# Nanobody variants against RNA polymerase subunit Rpo8

The target is DNA-directed RNA polymerase subunit Rpo8 from Desulfurococcaceae.

Target sequence: MSIQLECVINGVEDLRMPKVYRVHASCGEVQLDVELHNEVIPKAMLTGKNMRVEVSREKEKCMQHYFCGQGYVVSVGKAGENQRVVISLHGFLVVLKTPSQLGLNPMDQVFIGADFE

Starting nanobody, numbered sequentially along the chain: QVQLQESGGGLVQPGGSLRLSCAASGFTFSNYIMYWVRQAPEKGLEWVSVINRRGDKPYYADSVKGRFTVSRDNAKNTLYLQMNSLKPEDAAQYYCAKLFPPLYYSPEYVRGQGTQVTVSS

Structure prediction before any mutation:
């Protein structure tokens, strides 16, 4: 199973932790927040404002992307009319908020692939 | 053992060009995004460029954009940096690097010994 997101970056904010920033993006009906380390993904890579994200269970698919992070689903909940899914990449969070069911369950191991245009 | 060996540095006049090379061994080069970073005297390490695994998506720091071109040859396990229109502020020790571990968290650059670029006025 693979969730593929074509995203437009709406904002980038620095976090209190040095070298860490949060990306806010819209991916059709999905709202995406992702925390990234500037040494792994320098902010200069985001100037094109487009980002492709894949959530999959297959390491091999993830490794085809510019960025590949392994993690797990921390929680799946409701936020009003939306499902809110939180994924941890060893402490860095990926948050998906969407009216759709994504088929993700707590403790699922997942891979987050990302490319930047 | 991971090894990165930079070469191609030297002395050049302002406006001149240099081409740096980085020979990689001890790891599967094509599986890693690769970076160029530099360090001038009395300054910290500065990111210069990064290129994806396939070599078709390069990115640059604003200070070098339009003047430098990164490329890679995965068949030869070699990373390149073409530096044109060199300025005195480009003078630095240049390093190629990969991140260790390759997955996201607690990243540290693994880099070679570097190659010196000097731009004389």
């Amino acid at each position: 199973m693979s969730i593929q997101l074509e995203c437009v970056i709406n904002g980038v904010e620095d976090l209190r932790m040095p070298k860490v920033y949060r990306v806010h993006a819209s991916c059709g009906e999905v709202q995406l927040d992702v925390e990234l380390h500037n040494e792994v993904i320098p902010k200069a890579m985001l100037t094109g404002k487009n980002m492709r994200v894949e959530v999959s269970r297959e390491k091999e698919k993830c490794m085809q992307h510019y960025f590949c992070g392994q993690g797990y689903v921390v929680s799946v909940g409701k936020a009003g009319e939306n499902q809110r899914v939180v994924i941890s990449l060893h402490g860095f969070l990926v948050v998906l908020k969407t009216p759709s069911q994504l088929g993700l369950n707590p403790m699922d191991q997942v891979f987050i692939g990302a490319d930047f245009e | 053992q991971v090894q990165l060996q930079e070469s191609g540095g030297g002395l050049v006049q302002p406006g001149g060009s240099l081409r740096l090379s980085c020979a990689a061994s001890g790891f599967t080069f094509s599986n890693y995004i690769m970076y160029w970073v530099r360090q001038a005297p009395e300054k910290g390490l500065e990111w210069v460029s990064v290129i994806n695994r396939r070599g078709d998506k390069p990115y640059y720091a604003d200070s070098v954009k339009g003047r430098f071109t990164v490329s890679r040859d995965n068949a030869k396990n070699t990373l390149y940096l073409q530096m044109n229109s060199l300025k005195p502020e480009d003078a630095a020790q240049y390093y190629c690097a990969k991140l260790f571990p390759p997955l996201y968290y607690s990243p540290e650059y693994v880099r070679g010994q570097g190659t010196q670029v000097t731009v004389s006025s």

All binding outcomes here are predictions drawn from computed structures of the complex, and neither is measured.

## CDR3 and Arg53 of CDR2

Variant 1 makes the edit Tyr105Gln in the starting nanobody, the first baseline, where this CDR3 tyrosine rests against target His90. Predicted affinity is about unchanged, and the edit is not kept. The glutamine only grazes His90, while binder Arg54 gains a hydrogen bond to target Gln64. Either the ring contributes little in this pose or the new bond offsets its loss.

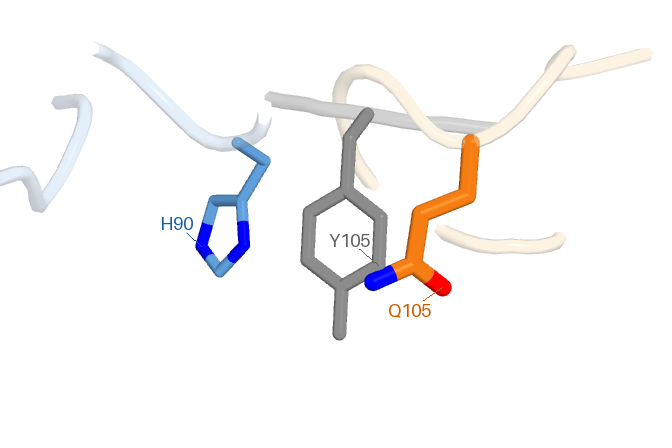
Tyr105Gln beside target His90, with the old side chain in gray, the new one in orange and the target in blue. These views use one predicted model apiece and draw its polar contacts as dashes; a bond that most other predictions lack is treated as absent in the text.

Variant 2 combines Tyr105Ile with Tyr109Phe, replacing the ring on target His90 and another that just brushes target Glu39. Predicted affinity rises, and this becomes the baseline. Ile105 lies against target strand residues Phe67 and Leu89, and Phe109 settles onto Glu39. Better burial of nonpolar surface is a likely reason, though neither edit can be credited alone.

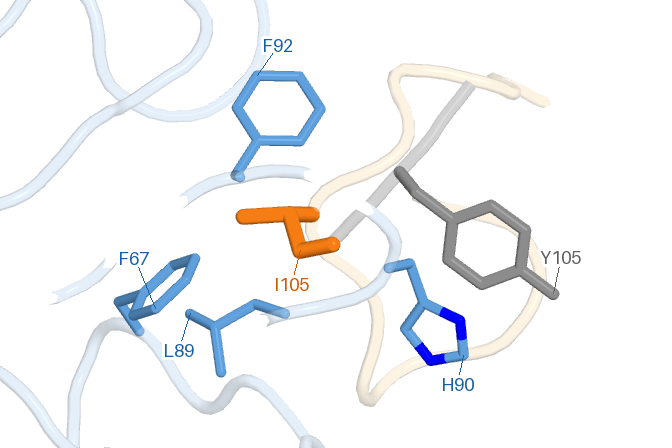
Tyr105Ile with target Phe67, Leu89, His90 and Phe92.

Variant 3 carries Arg53Ile and Leu99Phe. In CDR2, Arg53 leans on target Met63 and hydrogen-bonds to the backbone of Met63 and His65, while Leu99 in CDR3 touches target Val40. The pair is predicted to diminish binding greatly, and the model finds no reliable pose. Isoleucine cannot supply arginine's side-chain hydrogen bonds, and phenylalanine may crowd Val40, so either could be responsible.

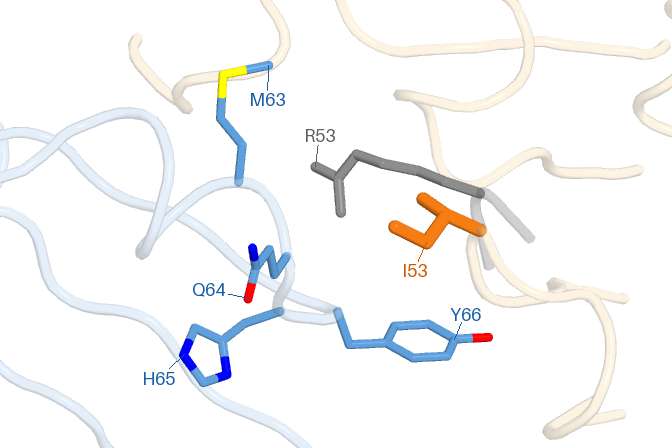
Arg53Ile with target Met63, Gln64, His65 and Tyr66.

Variant 4 introduces Ser106Val at a CDR3 position that only skims target Val40. The predicted effect is positive, and the edit joins the baseline. Valine makes just as little contact. Elsewhere, binder Lys57 comes against target Tyr66, and binder Val50 leaves target Met45. These contacts do not clearly explain the gain, although a beta-branched residue might steady the loop.

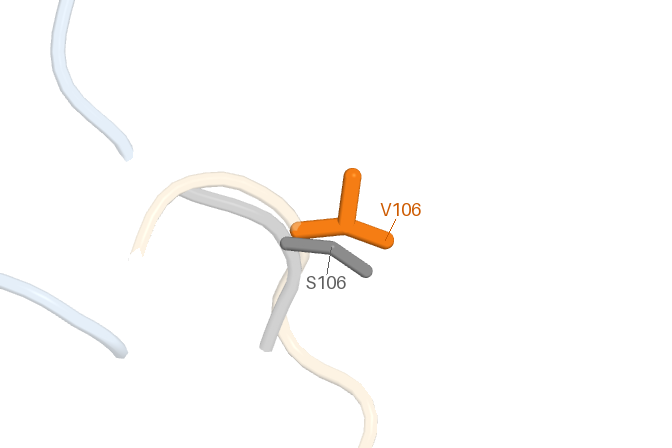
Ser106Val, with no target residue near enough to be drawn.

Variant 5 pairs Arg53Met with Ile105Tyr. In the baseline, Arg53 bonds to the target backbone at Met63, His65 and Tyr66, and Ile105 nestles among target Phe67, Gly69, Leu89 and Phe92. Predicted affinity falls sharply, leaving no dependable model of the complex. As in variant 3, loss of arginine's hydrogen bonds is a plausible cause, but the larger residue at 105 may contribute.

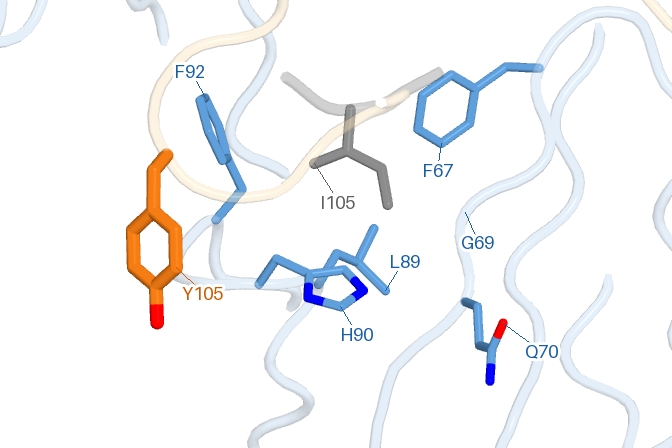
Ile105Tyr laid onto the baseline pose, near target Phe67, Gly69, Leu89 and Phe92.

## The CDR3 proline at 107 and the contacts around target Tyr66

Variant 6 makes the single edit Pro107Ser, where the proline sits against target His37, Glu39 and Val40. The predicted effect is strongly negative, and the binder can no longer be placed with confidence. Proline offers a compact nonpolar surface and restricts the backbone, and a flexible, polar serine probably gives up both advantages.

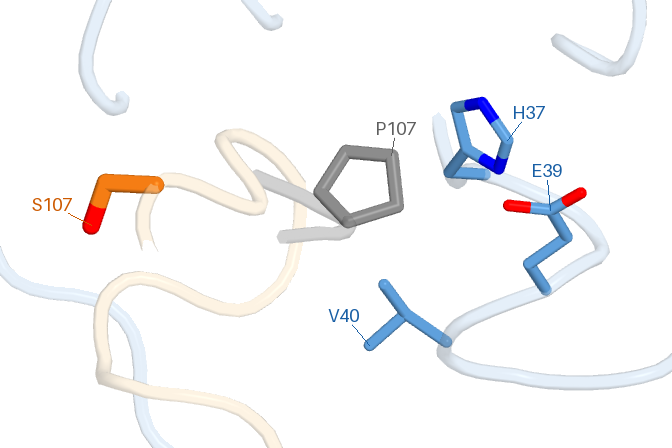
Pro107Ser laid onto the baseline pose, with target His37, Glu39 and Val40.

In variant 7, Asn52Phe changes a CDR2 residue lying on target Tyr66, and Ile105Asn changes the one lodged by target Phe67, Leu89 and Phe92. Predicted affinity decreases steeply, with no trustworthy pose. Burying an amide in a hydrophobic patch is likely costly, and a phenyl ring may be too large at 52. The two effects cannot be separated.

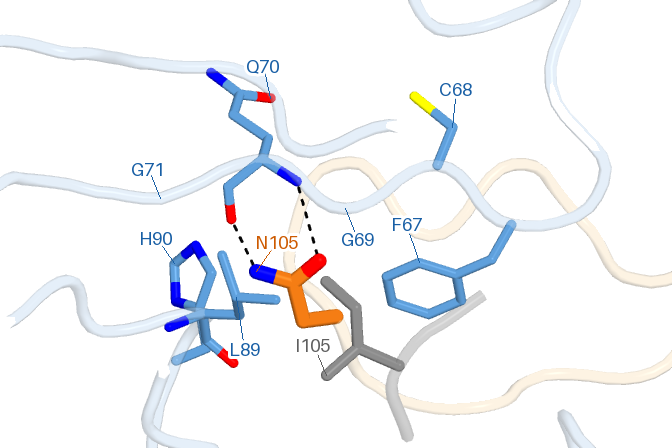
Ile105Asn near target Phe67, Gly69, Leu89 and His90.

Variant 8 applies Pro107Gln to the proline that meets target His37, Glu39 and Val40. This is predicted to diminish binding severely, and the bound arrangement is uncertain. Since a longer polar side chain fares as poorly as serine, the proline's shape or rigidity probably matters more than reach.

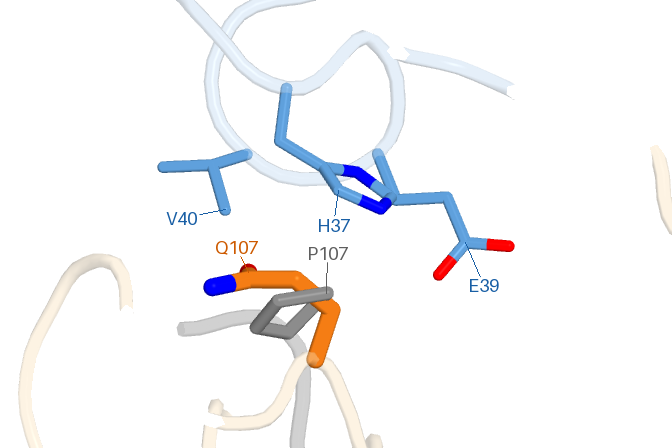
Pro107Gln with target His37, Glu39 and Val40.

Variant 9 tests Ile51Trp at a CDR2 residue that scarcely reaches target Tyr66. Predicted affinity falls a long way, and no convincing pose emerges. Direct contacts do not account for this. The position usually faces into the nanobody fold, where tryptophan could distort the loop carrying binder Asn52 and Arg53.

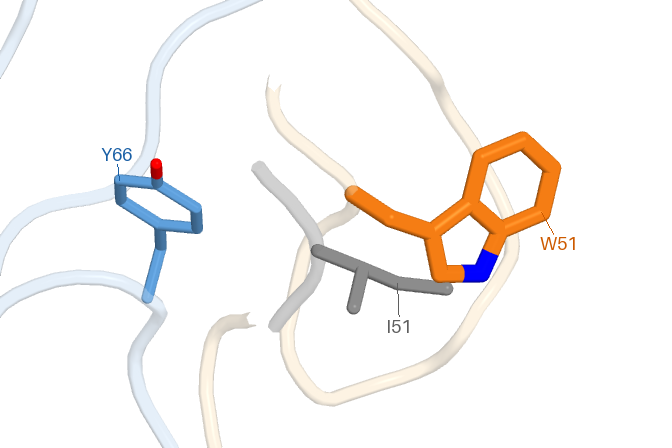
Ile51Trp beside target Tyr66.

## Along the CDR3 loop

Variant 10 combines Leu99Ile and Phe109Asn, whose original side chains contact target Val40 and Glu39, respectively. The predicted effect is large and negative, and the pose is unresolved. Isoleucine branches closer to the backbone than leucine, and asparagine lacks the broad face of a ring, so either may spoil the fit against this target loop.

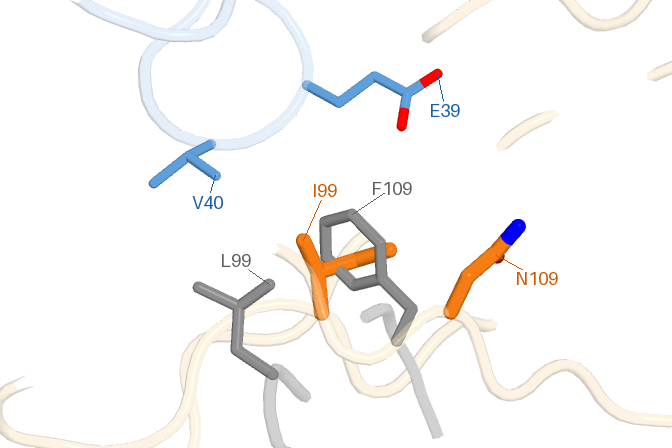
Leu99Ile and Phe109Asn with target Glu39 and Val40.

Variant 11 joins Leu103Gly to Ile105Tyr. Leu103 rests on target Cys68 and Gln70, while Ile105 occupies the patch around target Phe67. Predicted affinity decreases greatly. Gly103 holds no lasting contact, and Tyr105 lies against target His90 and Phe92, without the contacts to Phe67, Gly69 and Leu89. Lost packing at both positions, perhaps with a looser loop, is the likely cause.

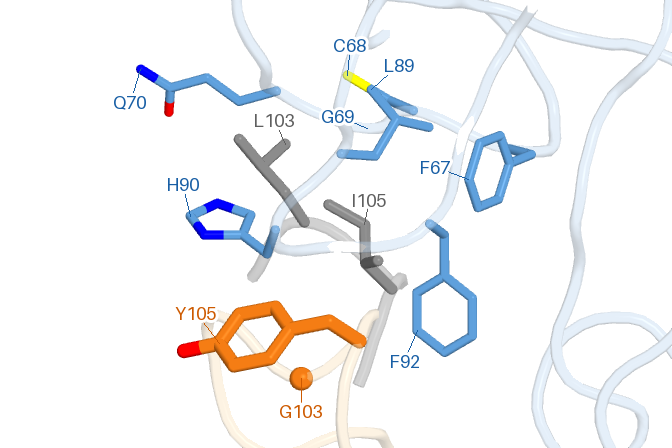
Leu103Gly and Ile105Tyr with target Phe67, Cys68, Gln70, His90 and Phe92.

Variant 12 carries Leu103Thr, at the contact with target Cys68 and Gln70, and Pro107Asp, at the contact with target His37, Glu39 and Val40. Together they are predicted to diminish binding drastically, and the model settles on no clear pose. Losing the proline could suffice, as variants 6 and 8 suggest. Aspartate may also repel Glu39, and threonine offers less nonpolar surface than leucine.

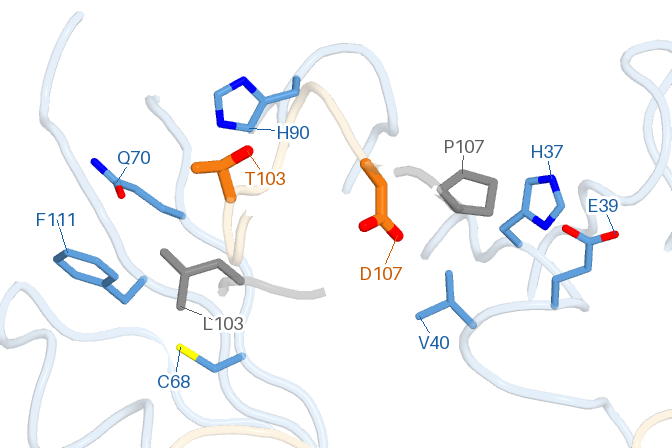
Leu103Thr and Pro107Asp laid onto the baseline pose, with target His37, Glu39, Val40, Cys68 and Gln70.

Variant 13 combines Pro101Asp with Ile105Tyr. Pro101 has no persistent target contact, whereas Ile105 touches target Phe67, Gly69, Leu89 and Phe92. The pair is predicted to boost binding, and both edits enter the baseline.

Asp101 also makes no stable contact. Tyr105 now fits among target Leu36, Val40, Phe67 and Phe92 and hydrogen-bonds to the backbone of target His37. Binder Leu103 gains a main-chain hydrogen bond with the backbone of target Gln70, and both it and binder Asn31 reach target Met63. Tyr105 sits differently than in the start or variant 11, so replacing Pro101 may let the loop reseat, though no variant tests that edit alone.

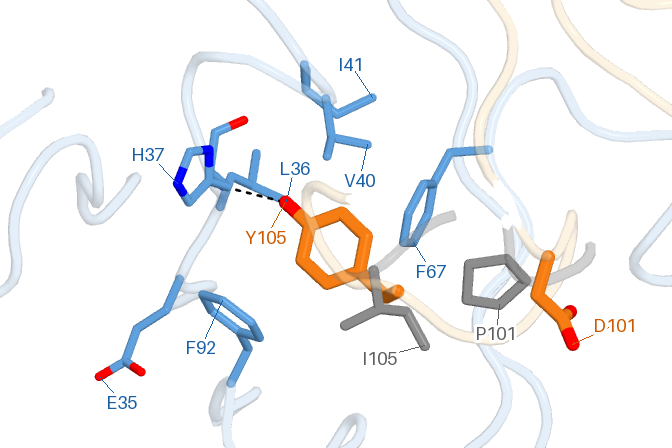
Pro101Asp and Ile105Tyr with target Leu36, His37, Val40, Phe67 and Phe92.

## Around target Val40, Lys59 and Tyr66

Variant 14 makes the edits Ile51Met and Leu103Glu. Ile51 hardly meets target Tyr66, while Leu103 contacts target Lys59, Met63 and Cys68 and pairs with the backbone of Gln70. Predicted affinity falls heavily. Met51 remains marginal, and Glu103 forms a salt bridge with Lys59 but loses leucine's other contacts. Binder Tyr35 and Leu99 also lose their packing against target Val40, although binder Phe100 moves onto it. The charge pair seems a poor trade, but methionine may share the blame.

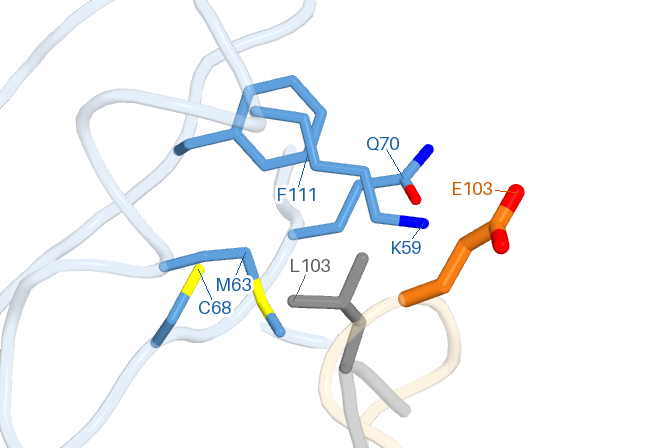
Leu103Glu with target Lys59, Met63, Cys68 and Gln70.

Variant 15 introduces Asn52Glu, where the asparagine lies against target Tyr66 and shares a backbone hydrogen bond with it. Predicted affinity decreases. Glutamate still touches Tyr66 but lacks the bond, and binder Val50 replaces binder Lys57 against that residue. The longer, charged side chain probably cannot reproduce asparagine's short-range geometry.

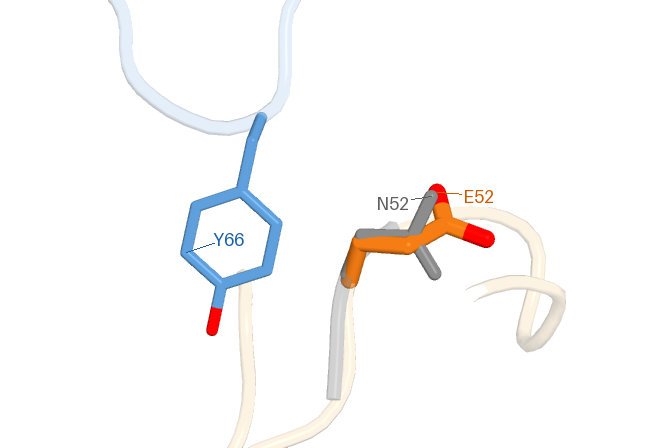
Asn52Glu beside target Tyr66.

Variant 16 pairs Tyr35Ile with Tyr105Phe. Tyr35 in CDR1 touches target Val40 and bonds to its backbone, while Tyr105 bonds to the backbone of target His37 from among nonpolar neighbors. The predicted effect is strongly negative, with no credible pose. Each edit removes a hydroxyl, which suggests that these hydrogen bonds matter, although the lost ring at 35 could count too.

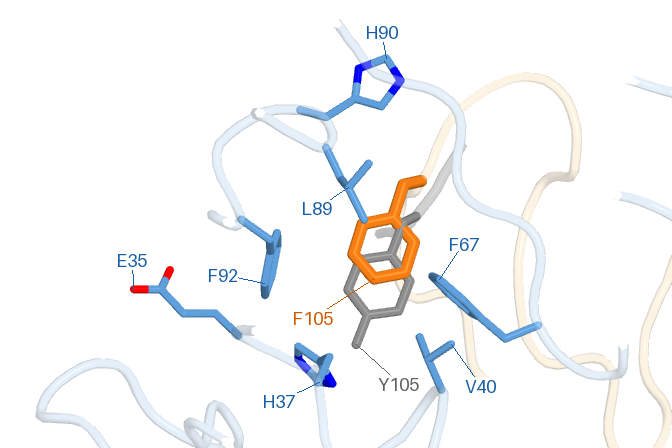
Tyr105Phe with target His37, Val40, Phe67 and Phe92.

Variant 17 tests Tyr59Trp in CDR2, where the tyrosine contacts target Met45 and Tyr66 and bonds to the backbone of target Phe116. The edit is predicted to diminish binding. Tryptophan keeps Met45 but shifts to target Pro42 and Ala44, giving up Tyr66 and the bond. Binder Trp47 loses Ala44, and binder Tyr35 and Phe109 lose packing against target Val40. The larger ring seems to unsettle the surrounding fit.

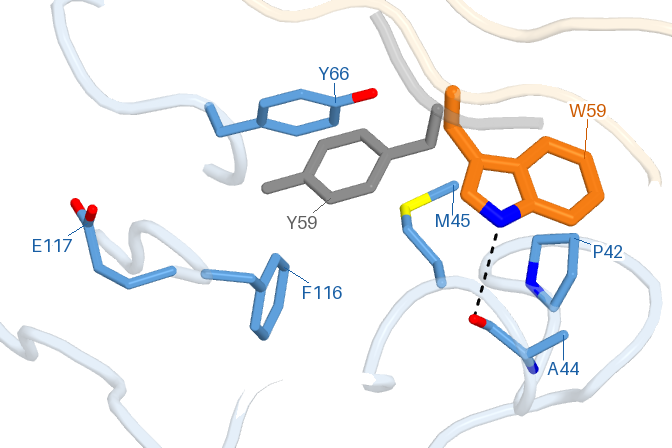
Tyr59Trp with target Pro42, Ala44, Met45, Tyr66 and Phe116.

Variant 18 combines Leu103Phe and Phe109Tyr. Leu103 spans target Lys59, Met63 and Cys68 and bonds to Gln70, while Phe109 covers target Glu39 and Val40. Predicted affinity falls. Phe103 keeps the packing partners but loses the backbone bond, and Tyr109 gains a bond to the Glu39 backbone while leaving Val40. Extra bulk at 103 may hold the main chains apart, though either edit could be at fault.

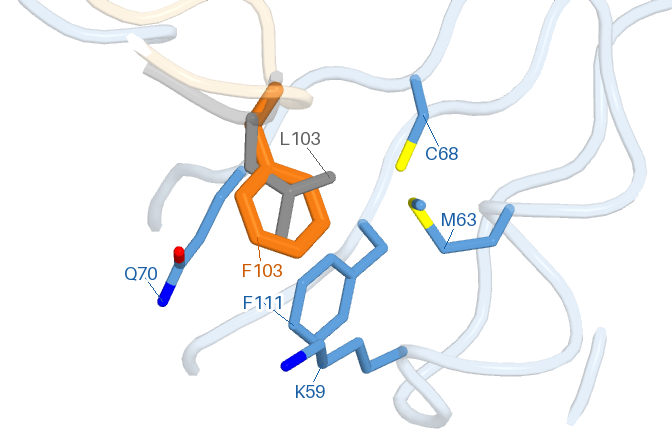
Leu103Phe with target Lys59, Met63, Cys68 and Gln70.

Variant 19 applies Asn52Met to the asparagine that touches and hydrogen-bonds with target Tyr66. The predicted effect is negative. Methionine contacts target Tyr66 and Phe67 without the bond. Binder Ile33 also gains Phe67, but binder Tyr105 loses it and binder Tyr59 loses Tyr66. As with glutamate, a longer side chain appears to cost a hydrogen bond and displace neighbors.

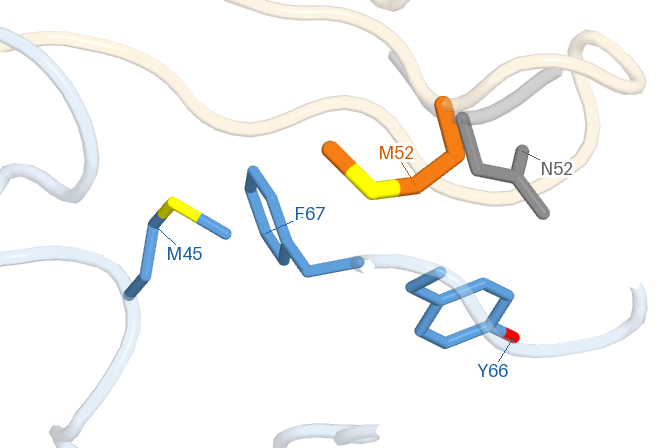
Asn52Met with target Met45, Tyr66 and Phe67.

## The whole interface

The best design overall is variant 13: QVQLQESGGGLVQPGGSLRLSCAASGFTFSNYIMYWVRQAPEKGLEWVSVINRRGDKPYYADSVKGRFTVSRDNAKNTLYLQMNSLKPEDAAQYYCAKLFDPLYYVPEFVRGQGTQVTVSS

It differs from the start by Pro101Asp, Ser106Val and Tyr109Phe, with position 105 back at tyrosine. Its predicted affinity is far higher than that of the start, and its interface is modeled with confidence.

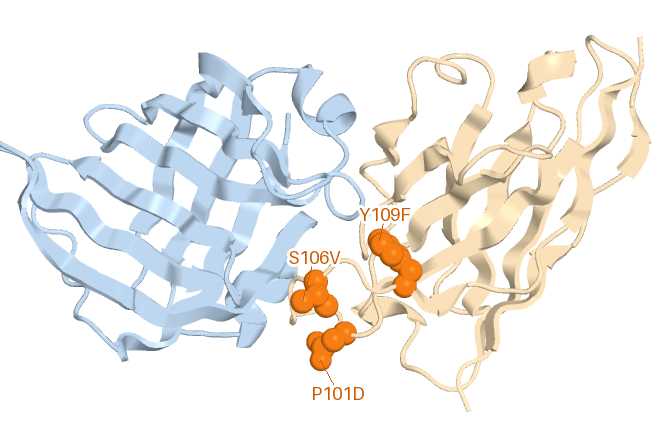
The final complex, with the target in pale blue, the binder in pale orange and side chains that differ from the start as orange spheres.

The predictions favor closely fitted nonpolar packing combined with hydrogen bonds to the target's backbone. In the binder's CDR3, that means a medium-sized aliphatic leucine at 103, proline at 107, and a tyrosine at 105 seated to reach both target Phe67 and the His37 backbone. Isoleucine also suits 105 when Pro101 is present. Binder Leu99 and Phe109 supply hydrophobic cover around target Val40, while Asp101 and Val106 may act through loop shape.

In the binder's other loops, the favored residues are a short, polar asparagine at 52, a hydrogen-bond-donating arginine at 53, and tyrosines at 35 and 59. Single edits support the choices at 51, 52, 59, 106 and 107, whereas the other preferences rest on paired edits and are less certain.

The predictions argue against polar replacements for binder Pro107, tryptophan at 51 or 59, and longer side chains at 52. More tentatively, they disfavor shrinking, charging or enlarging Leu103, and removing the hydrogen-bond donors at 35 and 53. In these models, a new salt bridge or extra packing does not pay off when it comes with the loss of a bond to the target's backbone.